Target, bacterial small ribosomal subunit protein bS16: MAVRIRLAKMGRTHHPIYRIVVMDSRSPREGKYIDILGTYDPKRGEILEIKPEKVKEWLAKGAQLTDRAQSILKKANIL

Starting binder, a 79-residue minibinder: PPFSEAEFLIGQLREDLAEYRETGDEAALAPAGGENPVEEFEEMLYRAEQNPELARAFREFLESDDGREWLALVRAAAQ

The predicted pose of the binder on its target:
Amino acid sequence: MAVRIRLAKMGRTHHPIYRIVVMDSRSPREGKYIDILGTYDPKRGEILEIKPEKVKEWLAKGAQLTDRAQSILKKANIL
Amino acid sequence: PPFSEAEFLIGQLREDLAEYRETGDEAALAPAGGENPVEEFEEMLYRAEQNPELARAFREFLESDDGREWLALVRAAAQ
């Protein structure tokens, strides 16, 4: 199963907060996230919530990271 | 912080385009929280009005090969 850790925009139009999520590579836009790993605020440049144990578990299972997700997790010393 | 807000938001557009190239699915261009790429374009214009760094980064993006492809897809979705 090919899965990806990526950023997903939350529903506020003018105050974007992003979830750090695991998704199946074949999921449609409205498909469910497989898992939710945390939340990032790009305006403040801050991780608001993170579950490092889940991040490590998904990476051990072969999850791929998008460049932005990798950079954020690296700066947070989770990788 | 790992990104300025402008760098983060432009990075989102590049990652969405990369996913579209992989899947052929227009849903990649309007990730969770958005309905289609036209809405994303309009939101970027709104934010650029309040953020000169984003305005410059968005113009530079639109002049790049990636941005030209993205904008063509936005225009196709508007019809």

The site on the target is rich in basic residues, with a largely nonpolar patch formed by L7, Y18, Y40 and P42. The binder's first helix sets F8 on this patch, and its E15, D16, E19 and E22 form salt bridges among target R68, R6 and R4. Its N-terminal loop lies against the target helix bearing S71 and I72, while its second helix faces target K9, H14 and P16.

All structures and binding outcomes here come from computation rather than experiment. Each variant is made from and compared with the reference, the best design so far, which is initially the starting binder.

## Variant 1: P2I/E15R

After P2I/E15R, the binder is predicted to hold the target more loosely than the reference does. In the reference, binder P2 rests on target Y40, I72 and K75, and binder E15 pairs with target R68. The variant cannot be placed reliably. Repulsion between the two arginines is plausible, but neither change is tested alone.

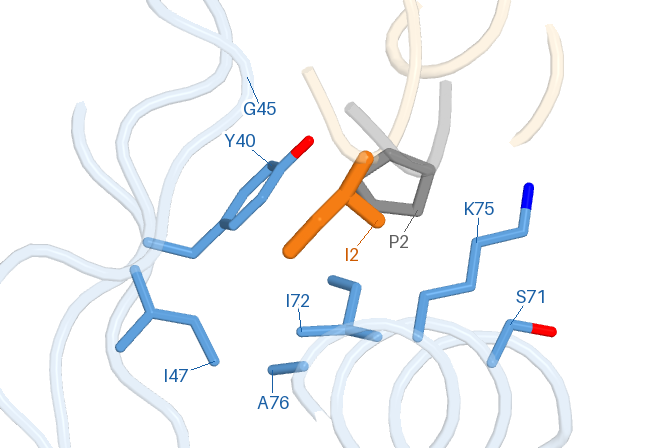
P2I near target Y40, I72 and K75, with the old side chain gray, the new one orange and target residues blue. Only one of the repeated predictions is pictured each time, with dashes for its possible hydrogen bonds; the text counts only contacts that most of the models share.

## Variant 2: E43W

With E43W in place, the binder roughly matches the reference in predicted binding. The glutamate's hydrogen bond to target H14 gives way to tryptophan contacts with target R12 and P16 and a hydrogen bond to the target's T13 backbone. Binder R47 leaves target P16, so gains and losses may cancel. The change is not kept.

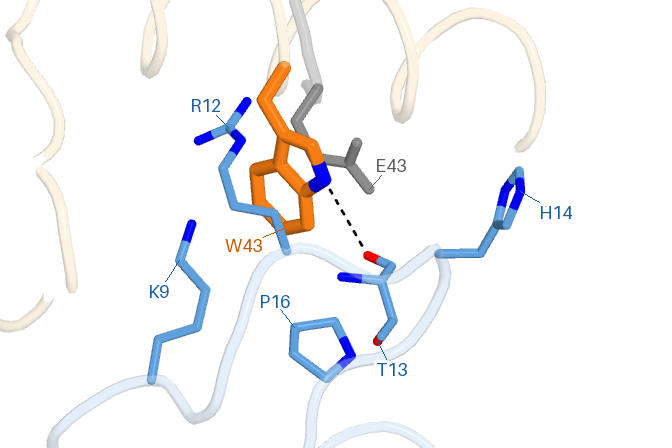
E43W with target R12, T13, H14 and P16.

## Variant 3: L9Y/E43M

The L9Y/E43M variant shows better predicted binding and becomes the reference. Binder M43 lies against target R12 and H14, where a flexible, nonpolar chain may suit the arginine's stem and the histidine's ring. Binder Y9 only grazes target Y18, the leucine's former partner, and nearby residues. Binder Q12 moves its hydrogen bond from target R68 to Y18. The credit belongs to the two changes jointly.

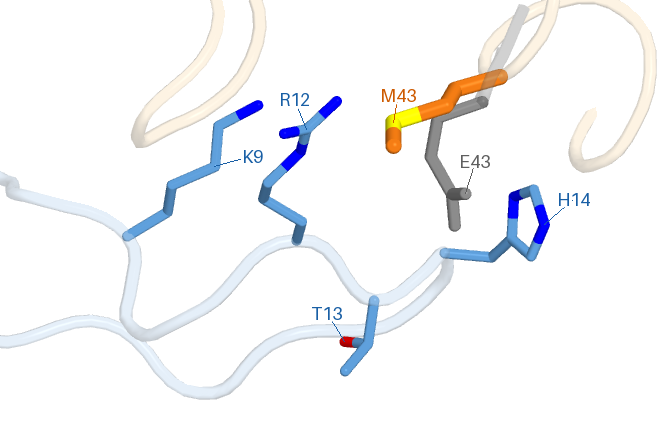
E43M with target K9, R12, T13 and H14.

## Variant 4: P2E/E19Y/E35P/R47L

Against the reference, P2E/E19Y/E35P/R47L is predicted to win on binding, and all four changes are carried forward. In a shifted pose, binder position 19 trades its salt bridge with target R6 for tyrosine contacts with target R6, M23 and S25 and a hydrogen bond to the target's D24 backbone. Binder P35 gains contact with target K9. Binder L47 meets target P16, replacing a hydrogen bond to the target's H14 backbone, while binder E2 loses the proline's contacts. Added nonpolar contact may explain the gain, though no change is isolated.

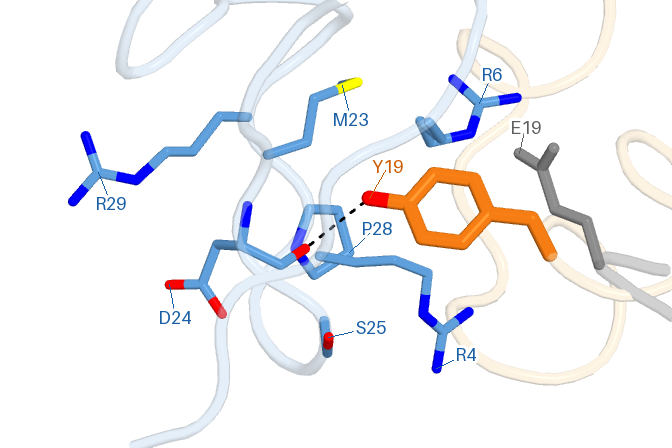
E19Y with target R6, M23, D24 and S25.

## Variant 5: D25Q

In the D25Q variant, the modelled association is weaker than in the reference, so aspartate stays. Binder D25, in the loop after the first helix, sits against target P28, whereas glutamine only brushes target P28 and R29. The pose shifts, and binder Y19, P35 and E39 lose interactions, suggesting a cost spread across the interface.

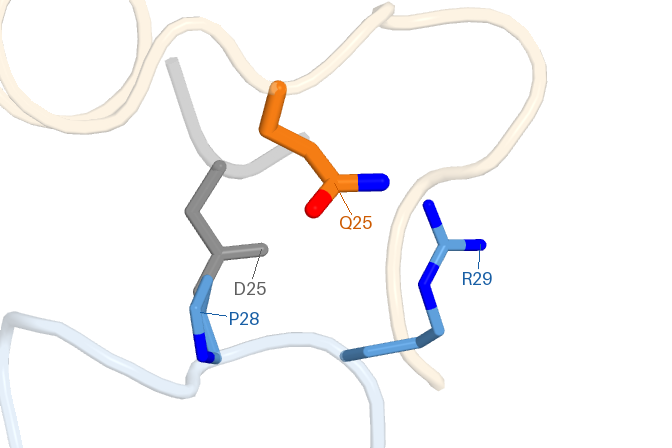
D25Q near target P28 and R29, with the old binder laid onto the new pose.

## Variant 6: F8W/E15K

What F8W/E15K produces is far weaker predicted binding, with no dependable pose. Tryptophan may crowd the patch that binder F8 occupies, and lysine puts a positive charge where binder E15 pairs with target R68. Either or both could be responsible, and neither is kept.

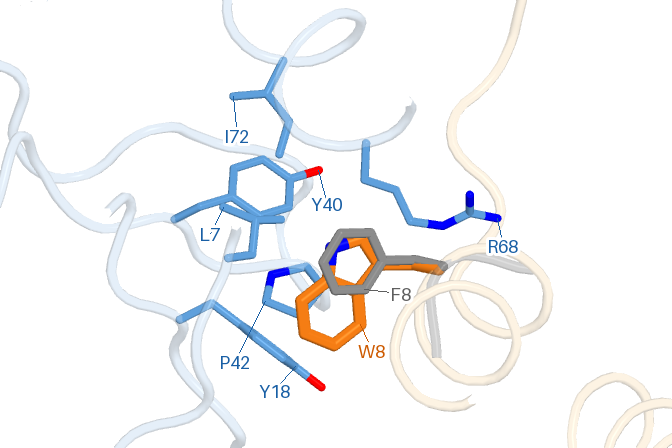
F8W near target L7, Y18, Y40 and R68, with the variant laid onto the earlier design's pose.

## Variant 7: L47K

After L47K, the binder is expected to hold the target far more loosely than the reference does. Binder L47, on the second helix, rests against target P16, and the lysine variant has no trustworthy placement. Losing that nonpolar contact may matter, but earlier designs accommodate arginine here, so charge alone does not explain so large a drop. Leucine stays.

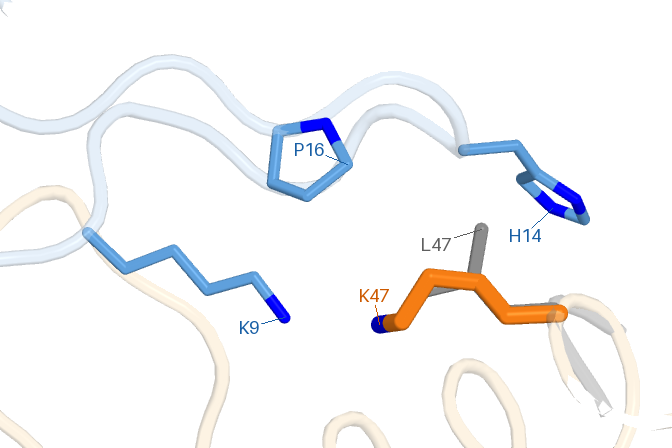
L47K with target K9, H14 and P16.

## Variant 8: F3L/D25R/A27I/Y46L

With F3L/D25R/A27I/Y46L in place, the binder falls far below the reference in predicted binding, and the set is discarded. It removes the binder rings that meet target R68, S71 and H14, and puts arginine at a position that faces target P28, next to R29. The new pose is too uncertain to show which change matters.

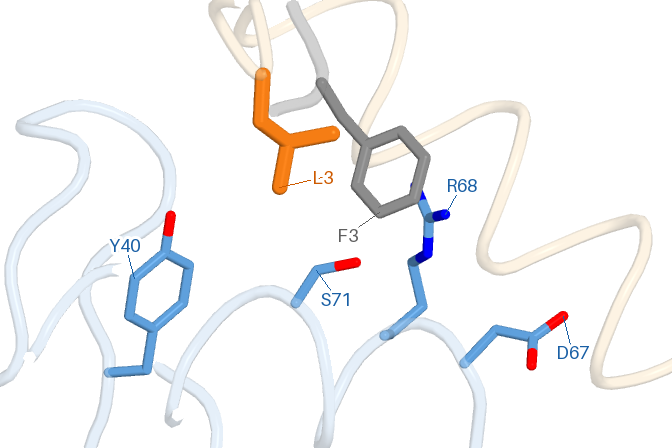
F3L with target Y40, D67, R68 and S71.

## Variant 9: E40Q

The E40Q variant shows essentially unchanged predicted binding and is not adopted. Binder E40 forms a salt bridge with target K9, while glutamine finds no steady partner. The bridge may contribute little, or new contacts from binder P1, E5 and Y9 to the nonpolar patch may compensate.

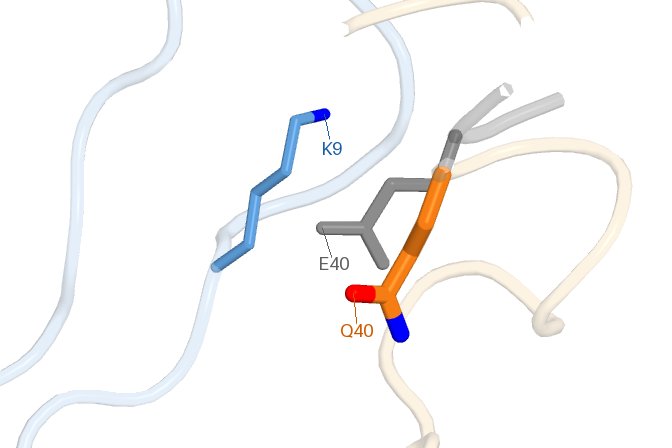
E40Q with target K9.

## Variant 10: F3V/E15D/D25E/P31K

Against the reference, F3V/E15D/D25E/P31K loses on predicted binding and is set aside. Binder V3 keeps contact with target S71 but not R68. The shorter binder D15 hydrogen-bonds to target T66 but lacks the salt bridge to target R68. Binder E25 gains a bridge to target R29, and binder K31 has no steady partner. Reduced engagement of target R68, which binder F8 also leaves, is one possible cause.

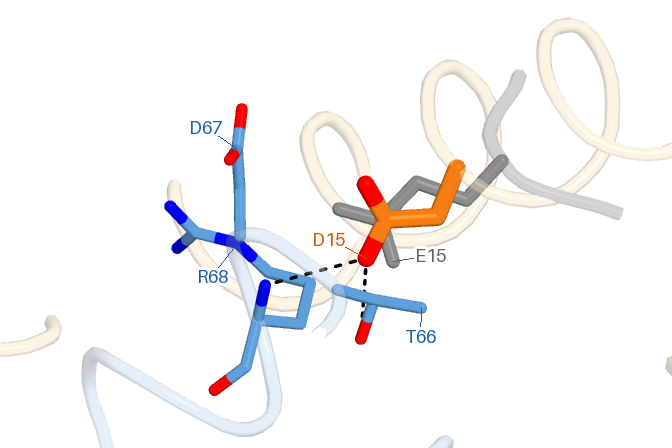
E15D with target T66, D67 and R68.

## Variant 11: F8L

In the F8L variant, the computed association is about as strong as in the reference, which keeps phenylalanine. Leucine retains target Y18 and reaches I72, giving up target L7, Y40, P42 and R68. An aromatic ring therefore seems dispensable if a suitable hydrophobic side chain replaces it.

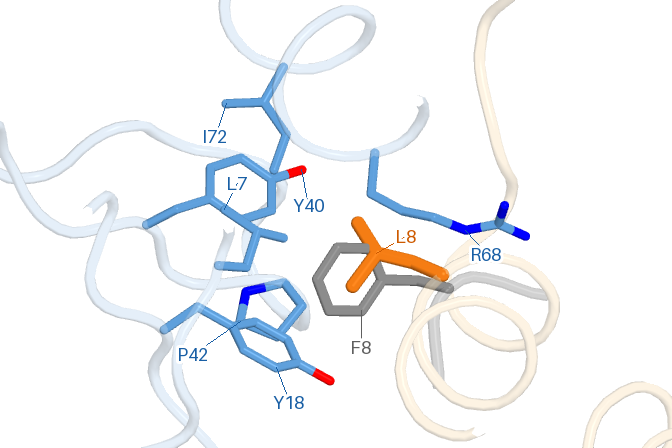
F8L with target L7, Y18, Y40, P42, R68 and I72.

## Variant 12: P37L

What P37L produces is tighter predicted binding, and it joins the reference. Neither residue at this second-helix position contacts the target steadily, but binder D16 and E40 gain interactions with target K9. The effect is presumably indirect, perhaps because removing proline lets the backbone adjust.

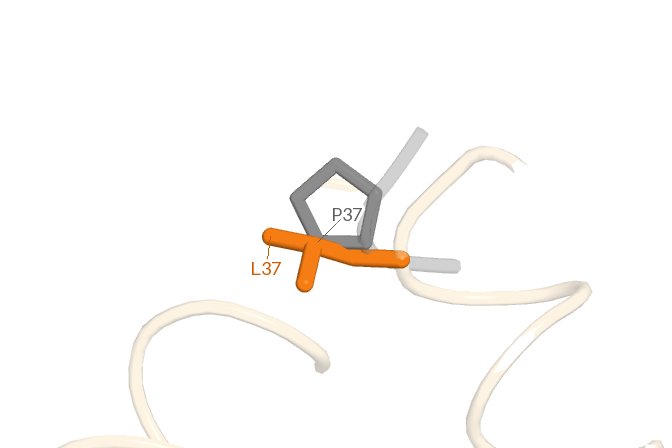
P37L, with no target residue close enough to be drawn.

## Variant 13: F3Y

After F3Y, the binder is predicted to hold the target more tightly than the reference does, and the change is kept. The ring in the N-terminal loop stays against target R68 and S71 and loses contact with D67. Elsewhere, the backbone of binder G34 gains a hydrogen bond to target R12. The local contacts do not explain the improvement.

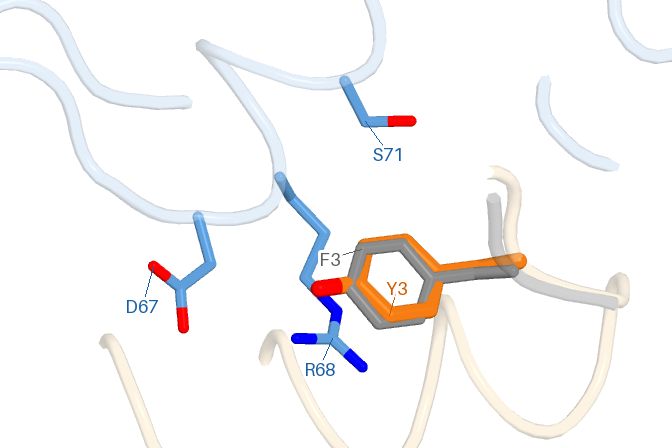
F3Y with target D67, R68 and S71.

## Variant 14: F8H/D16K/G34A/E40M

With F8H/D16K/G34A/E40M in place, the binder greatly underperforms the reference in predicted binding, and no reliable pose emerges. The set puts a more polar ring at the nonpolar patch, removes the acids paired with target R6 and K9, and replaces the glycine bonded to target R12. These effects cannot be separated, and the reference stands.

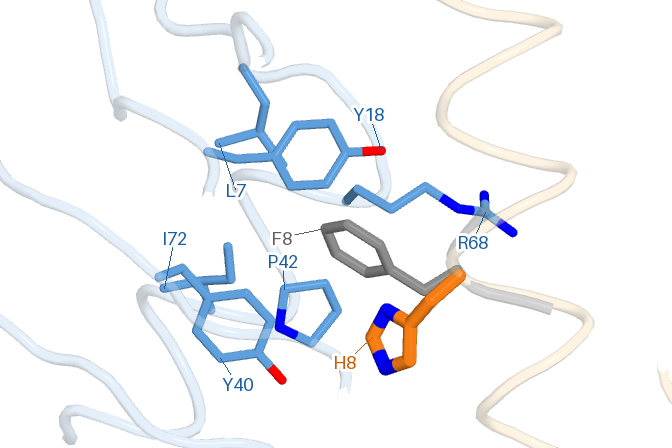
F8H near target L7, Y18, Y40 and I72, with the variant laid onto the earlier design's pose.

## Variant 15: Y19S/P35Q

The Y19S/P35Q variant shows much poorer predicted binding and is dropped. Binder Y19 spreads over target R4, R6, M23 and S25, whereas serine offers only a hydrogen bond to R6. Binder Q35 likewise replaces the proline's close fit against target K9 with a hydrogen bond. Together, these polar links apparently fail to repay the lost surface contact.

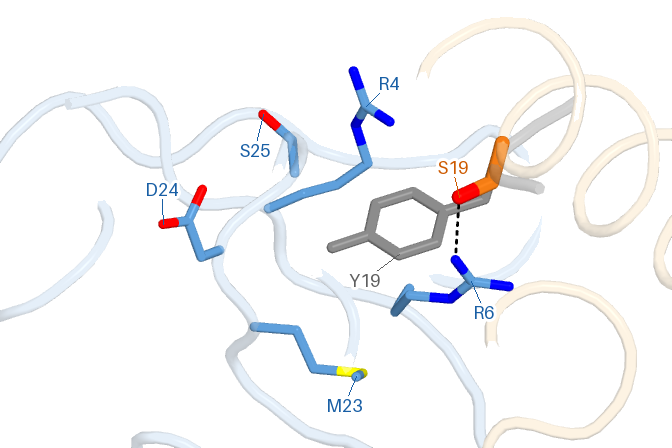
Y19S with target R4, R6, M23 and S25.

## Variant 16: G34D

Against the reference, G34D is predicted to lose on binding, so glycine stays. Despite its complementary charge, aspartate only skims target R12, to which the glycine backbone hydrogen-bonds. The backbone bond from binder G33 to target G11 also disappears, as does the contact of binder P35 with target K9. Glycine may permit a loop shape that aspartate disfavors.

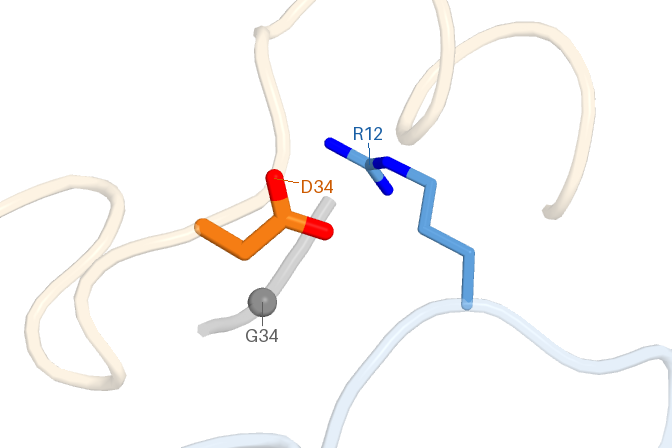
G34D near target R12, with the old binder laid onto the new pose.

## Variant 17: E5V

In the E5V variant, the modelled association is weaker than in the reference, and the change is rejected. Binder E5, on the first helix, lies along target K43 and forms a salt bridge with it. Valine makes only glancing contact with target P42 and K43, probably lacking both the reach and the charge.

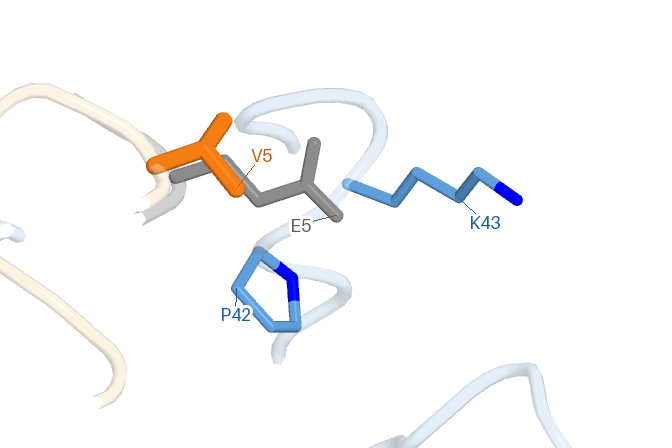
E5V with target P42 and K43.

## Variant 18: F8E

What F8E produces is far weaker predicted binding, with no credible placement, and phenylalanine stays. In the reference, binder F8 nestles among target L7, Y18, Y40, P42, R68 and I72. Since leucine is tolerated, the likely penalty is burying a charge in mostly nonpolar surroundings, even with an arginine nearby.

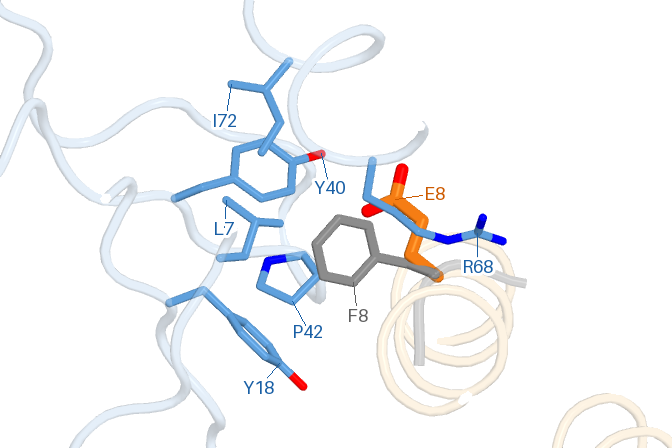
F8E near target L7, Y18, Y40 and R68, with the variant laid onto the earlier design's pose.

## The resulting design

Variant 13 is the best design overall, with far better predicted binding than the start. It carries P2E/F3Y/L9Y/E19Y/E35P/P37L/E43M/R47L.

Final binder: PEYSEAEFYIGQLREDLAYYRETGDEAALAPAGGPNLVEEFEMMLYLAEQNPELARAFREFLESDDGREWLALVRAAAQ

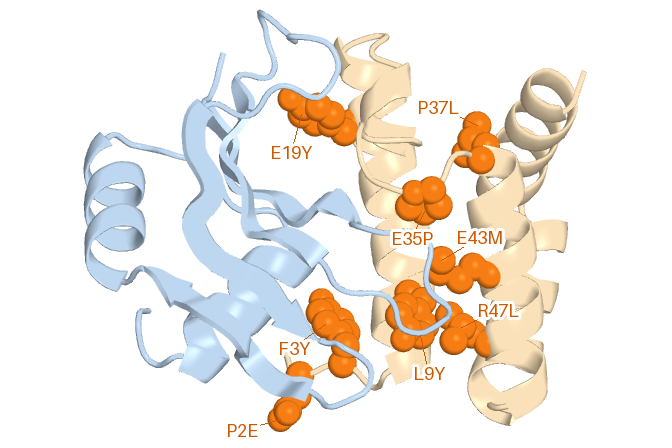
The whole final complex, with the target pale blue, the binder pale orange and side chains that differ from the start as orange spheres.

## What the target asks of a binder

The predictions favor a hydrophobic anchor flanked by well-placed acids. Binder position 8 takes phenylalanine or leucine at the patch around target Y18. Glutamate suits binder position 5, opposite target K43. Binder E15 and D16, facing target R68 and R6, also appear worth keeping, although that evidence comes from combined changes. Not every salt bridge is needed, as binder position 40 accepts glutamine.

Around this core, the predictions favor tyrosine at binder position 3, aspartate at 25, glycine at 34, and leucine at both 47, against target P16, and 37, away from direct contact. Binder Y9, Y19, P35 and M43 supply further contact, with support only from changes made in groups.

The predictions disfavor an acid at the anchor, lysine at binder position 47, and sets of changes that turn interface acids into bases or trade broad contact for isolated hydrogen bonds. Basic as this target is, negative charge appears to help only where it can reach a partner without disturbing the nonpolar patch or the binder's loop.